# Mutating a Minibinder Against a Kiloniella Rap1a Domain

The target was a Rap1a immunity protein domain-containing protein from Kiloniella.

Target sequence: MIKKFVIIVTFMLLGTSYSSAFPTQGDLIYDTCKSGKQVAERVYLKDELLTMPGNFLAAKKGIYCAGYIMAAEDDLREKGIICLPPHSSKASINAVIDYFEKHPELQKENARVAVDAAIKAKFPCP

Starting binder: MSPEEEEAETRRRLKRAARRLRELSDELREMMEGDIDIAEAQEIVAEIEALFAEIEELMRELA

The predicted pose of the binder on its target:
């Protein structure tokens, strides 16, 4: 049970959604973040339960996206590359999605390179 | 416990599990619409998956 649960959280979020073990390319992380945003906006859910299979998968993608972006923000902040004002996880996710849509070429880059570019553009230091 | 009492208990557990799933769904949605606490979100996900496993077992008992 424990091995199944841990494996499901890690690989199922990555494997079932992207056909790869971990998002290594910008398009995969972009799709992951979009799935989470769609669930948060509730446009497609009839019965409102995030525990329904398709909704739950999208919710897990959103949690992964938030964690990925927060880790990138923390790293870039610690290195002095960005300056973070108070902001919400939703604001960070939206900023990353919006930047990818304005710069679709990032979808071909390494996922962390692409996310870093989005975060740097949104939170520059003066 | 009689077969009827066992079935009644199984139905009560299913009802409690369904209520808990609704509560967790609401908590997770609220978090995702605002500020996500990753550790809390992962705990909610883990509890939801445990409830799925419990519900599968309870439904097998009613078959």
């Amino acid at each position: 049970m424990i091995k199944k649960f841990v494996i499901i959280v890690t690989f199922m979020l990555l494997g079932t959604s992207y056909s790869s073990a971990f998002p290594t390319q910008g398009d995969l992380i972009y799709d992951t973040c979009k799935s989470g945003k769609q669930v948060a906006e509730r446009v497609y859910l009839k019965d409102e339960l995030l525990t329904m299979p398709g909704n739950f998968l999208a919710a897990k993608k959103g949690i992964y996206c938030a964690g990925y972006i927060m880790a990138a923000e923390d790293d870039l902040r610690e290195k002095g590359i960005i300056c973070l004002p108070p902001h919400s996880s939703k604001a960070s996710i939206n900023a990353v999605i919006d930047y990818f849509e304005k710069h679709p070429e990032l979808q071909k880059e390494n996922a962390r390179v692409a996310v870093d570019a989005a975060i740097k553009a949104k939170f520059p230091c003066p | 416990m009689s077969p009827e009492e066992e079935e009644a208990e199984t139905r009560r557990r299913l009802k409690r599990a369904a209520r808990r799933l609704r509560e967790l769904s609401d908590e997770l949605r609220e978090m995702m619409e605002g500020d996500i606490d990753i550790a809390e979100a992962q705990e909610i996900v883990a509890e939801i998956e445990a409830l799925f496993a419990e519900i599968e077992e309870l439904m097998r008992e009613l078959a």

All structures were modeled, and the effects on binding are estimates that no experiment has tested.

## 1. L21S/D35Y/I48N

Predicted binding, given L21S/D35Y/I48N, dropped below that of the starting design. Binder Leu21 and Ile48 had rested on target Thr51, Ile48 also on Phe56, while binder Asp35 had hydrogen-bonded to the backbone of target Ser89. The mutant could not be placed reliably. Making two nonpolar contacts polar may have hurt, as may losing the aspartate.

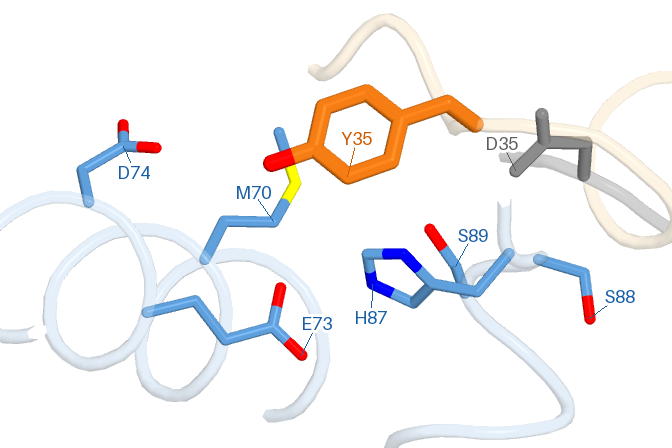
D35Y near target His87, Ser88 and Ser89, with the old side chain gray, the new one orange and target residues blue. Here and below, any dashes link polar atoms that lie close in one sampled model; the text follows the consensus of the predictions, so the two can differ.

## 2. E33R

Mutant E33R showed greatly enhanced binding in the model and became the current lead. In the binder's first helix, Glu33 had only grazed target Ala40 and Lys90, whereas arginine lay against target Tyr44. Binder Arg29 also gained a hydrogen bond to the backbone of target Val43. Arginine's reach and flat guanidinium group suit aromatic rings, which may explain the gain.

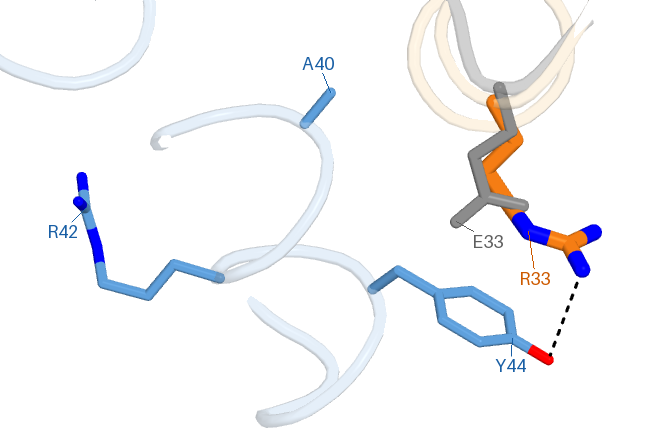
E33R with target Ala40, Arg42 and Tyr44.

## 3. I48M

In simulations, the I48M variant bound far less favorably than the current lead. Methionine, in the second helix, kept isoleucine's contact with target Phe56 but not with Thr51. Farther away, binder Arg29 lost contacts with target Glu48 and Leu50, and binder Gly34 lost its backbone bond to target Lys90. The stiffer, branched isoleucine may have helped seat the whole binder.

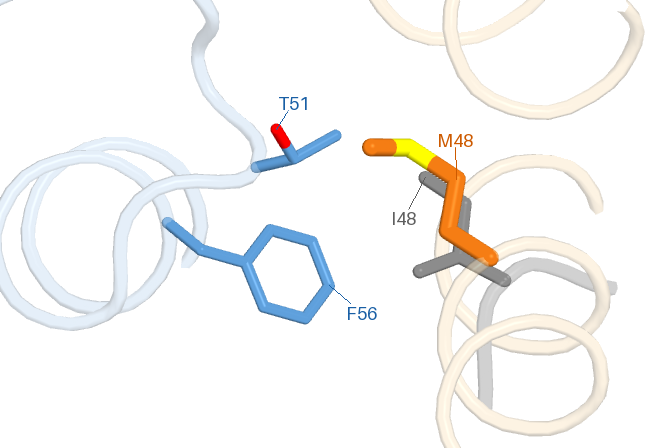
I48M with target Thr51 and Phe56.

## 4. R33L/D35K/F52Y

With R33L/D35K/F52Y, computed binding fell sharply. Binder Leu33 lost touch with target Tyr44, Lys35 gave up the aspartate's hydrogen bonds to target Ser89, and binder Arg29 lost polar links to target Val43, Asp47 and Glu48. Binder Tyr52 traded packing against target Thr51 and Phe56 for a hydrogen bond to the Thr51 backbone, which apparently could not offset the combined losses.

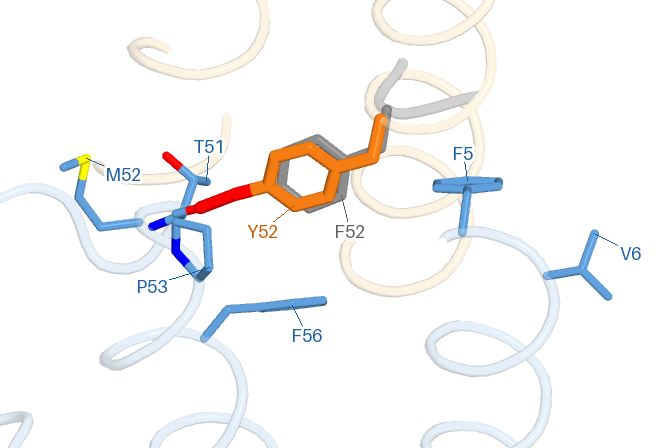
F52Y near target Thr51, Met52, Pro53 and Phe56.

## 5. D35E/A41V/E56S

Mutant D35E/A41V/E56S had greatly diminished predicted binding and no dependable pose. The binder's loop residue Asp35 had bonded to target Ser89, its Ala41 had met target Ile63, and its Glu56 had made no lasting contact. Enlarging either contacting residue could have crowded the interface, although neither was tested alone.

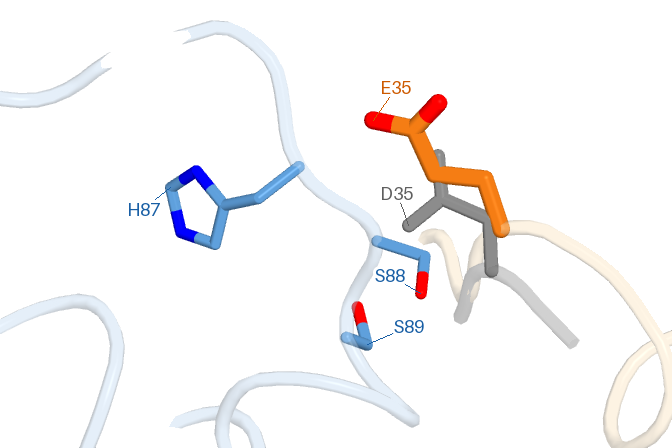
D35E, laid onto the earlier design's pose, with target His87, Ser88 and Ser89.

## 6. I38V

The I38V variant was modeled to bind far less favorably than the current lead. Valine, early in the second helix, still touched target Ala66, Gly67 and Met70, but the binder shifted. Its Ser25 lost a backbone hydrogen bond to target Leu50, and its Leu28 left that residue, although other first-helix contacts formed. The shorter side chain may have preserved its local packing by displacing the binder.

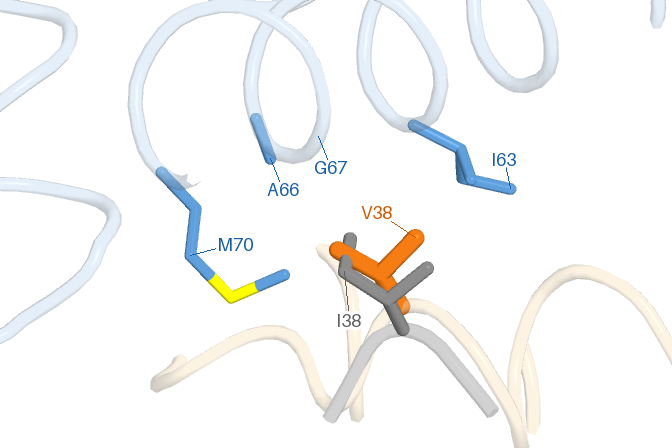
I38V with target Ile63, Ala66, Gly67 and Met70.

## 7. D26R/R29H/M59K

Given D26R/R29H/M59K, predicted binding rose sharply, and this mutant, still carrying E33R, became the current lead. Binder Asp26 had lacked a steady partner, whereas Arg26 lay against target Asp47 and formed a salt bridge with it. Binder Arg29 had bonded to target Val43, Asp47 and Glu48. His29 instead hydrogen-bonded to the target backbone at Val39, Ala40 and Arg42 and nestled against Ala40, Leu49 and Leu50.

Binder Ser25 gained a bond to the backbone of target Asp47, while binder Arg33 and Ile48 left target Tyr44 and Thr51, respectively. Binder Lys59, like the methionine before it, made no stable contact. A compact ring that both packs and hydrogen-bonds plausibly suited the backbone exposed where a target helix ends, but the contribution of His29 was not isolated.

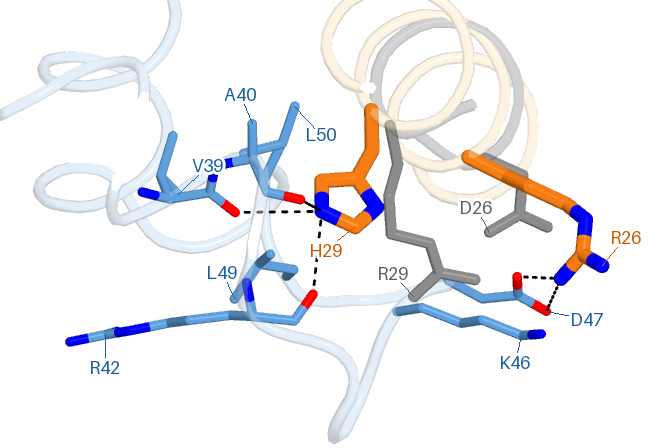
R29H and D26R with target Val39, Ala40, Arg42, Asp47, Leu49 and Leu50.

## 8. I36N/V45I/F52I

For mutant I36N/V45I/F52I, computed binding was greatly diminished, and no trustworthy pose emerged. Binder Ile36 had packed against target Ile63, Ala66 and Ser89, while binder Val45 and Phe52 had shared target Phe56. A polar amide probably suited the loop's largely nonpolar site poorly, though the two reshaped helix residues may also have contributed.

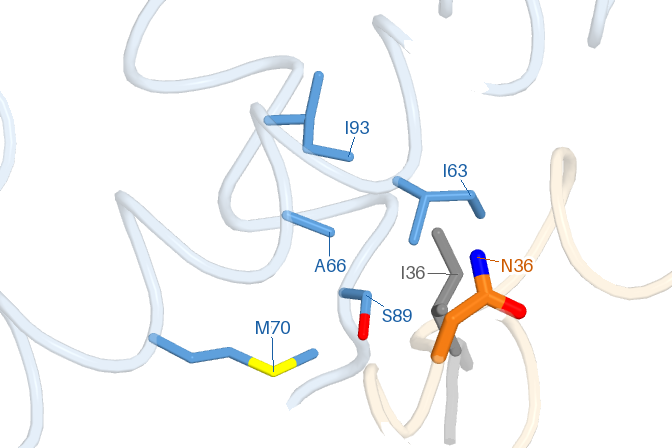
I36N, laid onto the earlier design's pose, near target Ile63, Ala66 and Ser89.

## 9. R26Y

In simulations, the R26Y variant bound about as favorably as the current lead, which was retained. Tyrosine still leaned on target Asp47 without the salt bridge, and binder Arg33 lost a hydrogen bond to the backbone of target Ala40. Packing therefore seemed to matter more than charge at position 26.

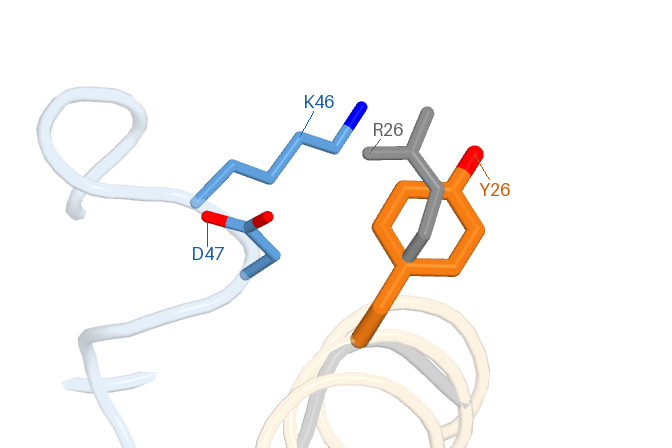
R26Y with target Lys46 and Asp47.

## 10. R26D/D35E/A50R

With R26D/D35E/A50R, expected binding dropped steeply. Binder Asp26 no longer engaged target Asp47, perhaps being too short and like-charged, and binder Arg22 and Ser25 lost contacts with the same acidic loop. Binder Glu35 kept the hydrogen bonds to target Ser89 but stopped packing against Ser88. Binder position 50 had no steady partner before or after.

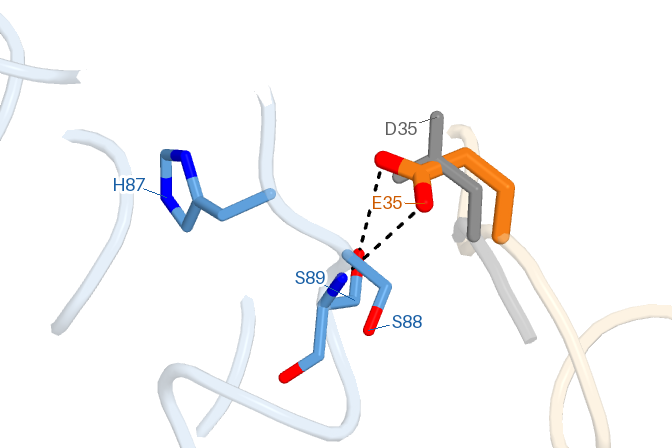
D35E with target His87, Ser88 and Ser89.

## 11. I36A

Mutant I36A showed greatly diminished binding in the model, and its placement was uncertain. Alanine could in principle retain the backbone hydrogen bond to target Ser89, but it lacked the bulk that had reached target Ile63 and Ala66. This single mutation suggested that the isoleucine side chain anchored the binder's loop.

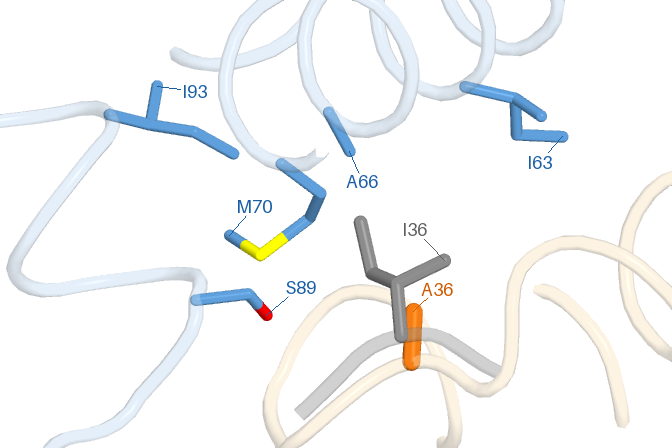
I36A with target Ile63, Ala66, Met70, Ser89 and Ile93.

## 12. L28V/G34N/A41Y

The L28V/G34N/A41Y variant was predicted to bind far less favorably than the current lead, with no reliable pose. Binder Leu28 and Ala41 had converged on target Ile63 from separate helices, and binder Gly34 had paired with the backbone of target Lys90. A gap at 28, a less pliable loop at 34 or a clash at 41 could each have been responsible.

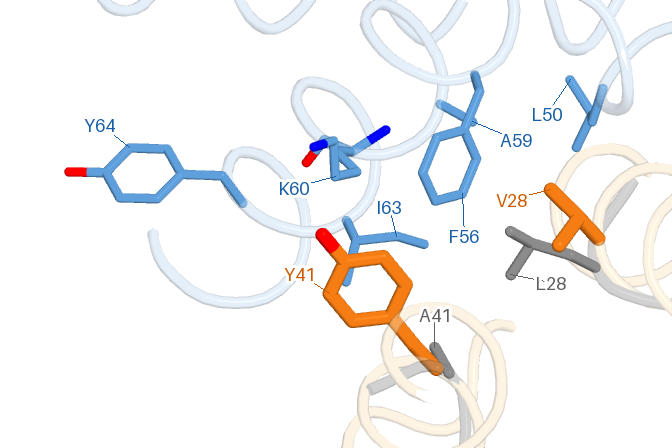
A41Y and L28V, laid onto the earlier design's pose, near target Leu50, Lys60 and Ile63.

## 13. S25L/R26D/D35E

Modeled binding, given S25L/R26D/D35E, fell sharply. Binder Ser25 had hydrogen-bonded to the target backbone at Asp47 and Leu50; leucine, which has no hydroxyl, met target Phe56 instead. Binder Asp26 merely brushed target Tyr44, and binder Glu35 kept only the bond to the backbone of target Ser89. The pose moved, separating binder Leu21 and Leu28 from target Thr51 and Leu50. Because R26D and D35E also appeared in mutant 10, the loss could not be assigned to S25L.

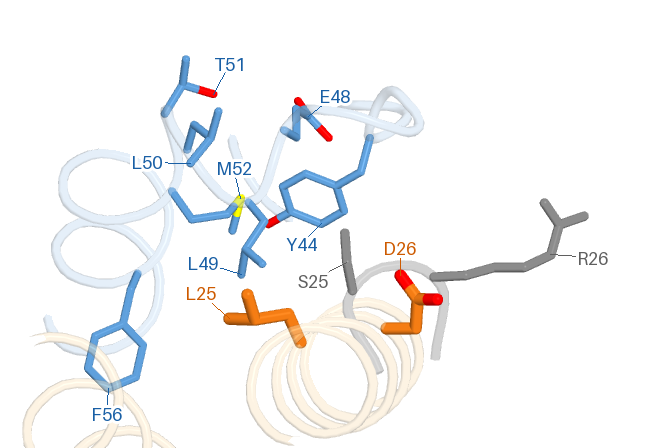
S25L and R26D near target Tyr44, Leu50, Thr51 and Phe56.

## 14. I36H

In mutant I36H, predicted binding was greatly diminished, and no convincing complex formed. Histidine offered bulk where isoleucine had met target Ile63 and Ala66, but as a flat, polar ring. Together with I36A, this implied that the site needed aliphatic character as well as size.

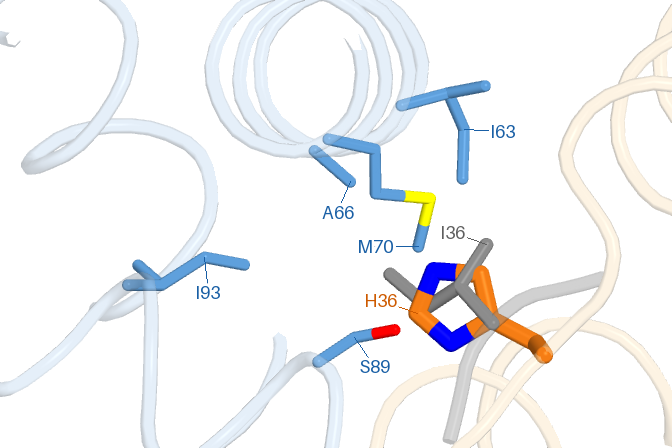
I36H, laid onto the earlier design's pose, near target Ile63, Ala66 and Ser89.

## 15. M32W

In simulations, the M32W variant bound far less favorably than the current lead and could not be positioned with confidence. Met32, late in the binder's first helix, had fitted among target Gly36, Ala40 and Ala59. A space that accepted a slender, flexible chain was probably too tight for a rigid indole.

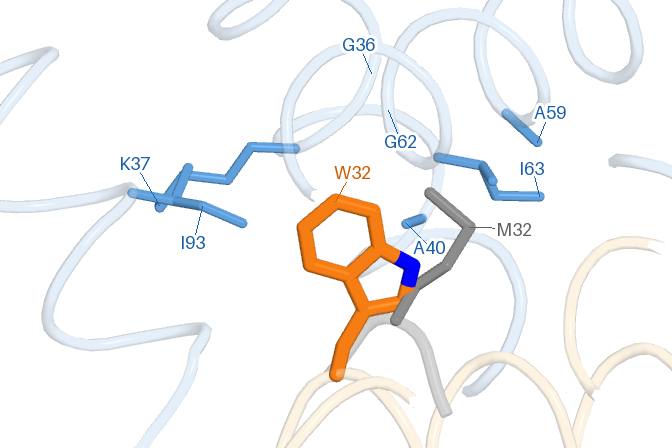
M32W near target Gly36, Ala40, Ala59 and Ile63.

## 16. R22A

With R22A, computed binding declined. Binder Arg22 had lain against target Glu48, whereas alanine only skimmed target Asp47 and Thr51. Binder Ile36 also lost contact with target Ile63, while binder Met32 gained one with target Val39. The long arginine may have steadied the first helix against the acidic loop.

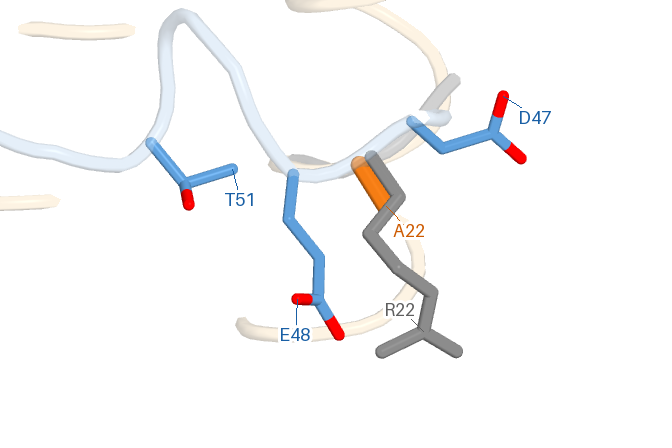
R22A with target Asp47, Glu48 and Thr51.

## 17. R26H/M32A/I48S

Mutant R26H/M32A/I48S had greatly diminished predicted binding and no well-defined pose. The mutations replaced side chains that had engaged target Asp47, the patch around Ala40, and Phe56, respectively. Lost nonpolar bulk at binder positions 32 and 48 was a plausible cause, but the three effects could not be separated.

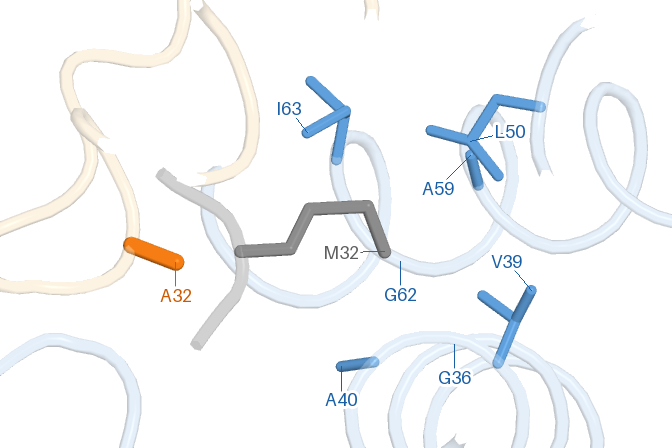
M32A, laid onto the earlier design's pose, near target Gly36, Ala40 and Ala59.

## What the target favored

The best design was mutant 7, carrying D26R/R29H/E33R/M59K relative to the start. It was predicted to bind far better than the starting binder, through a confidently modeled interface.

Final binder: MSPEEEEAETRRRLKRAARRLRELSRELHEMMRGDIDIAEAQEIVAEIEALFAEIEELKRELA

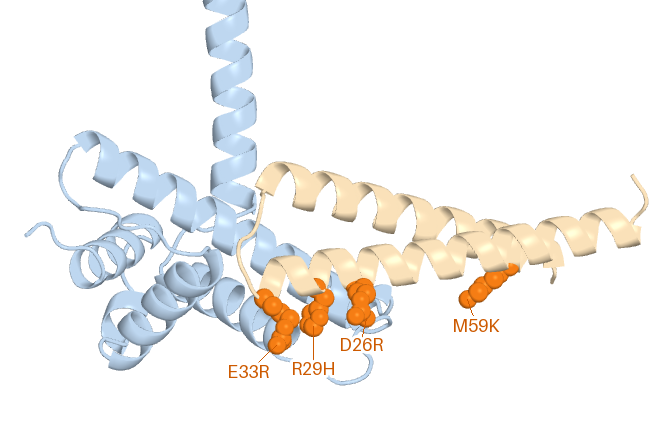
The final complex, with the target pale blue, the binder pale orange and side chains that differ from the start as orange spheres.

The predictions favored closely fitted nonpolar side chains against the target's helices. Single mutations supported isoleucine at binder positions 36 and 38, around target Ala66, isoleucine at 48 against target Phe56, and slender methionine at 32. Binder Leu21, Leu28, Ala41, Val45 and Phe52 completed this surface, with Glu49 pairing with target Lys60.

Along the target's loops, the predictions favored hydrogen bonds to exposed backbone, supplied by binder Ser25, His29, Gly34 and Asp35, although these were only changed in combination. They also favored arginine at binder positions 22 and 33, and a side chain at 26 long enough to reach target Asp47, whether arginine or tyrosine.

They disfavored shortening or reshaping the isoleucines, a polar residue at 36, tryptophan at 32 and alanine at 22. Every combination that replaced binder Asp35 also lowered predicted binding.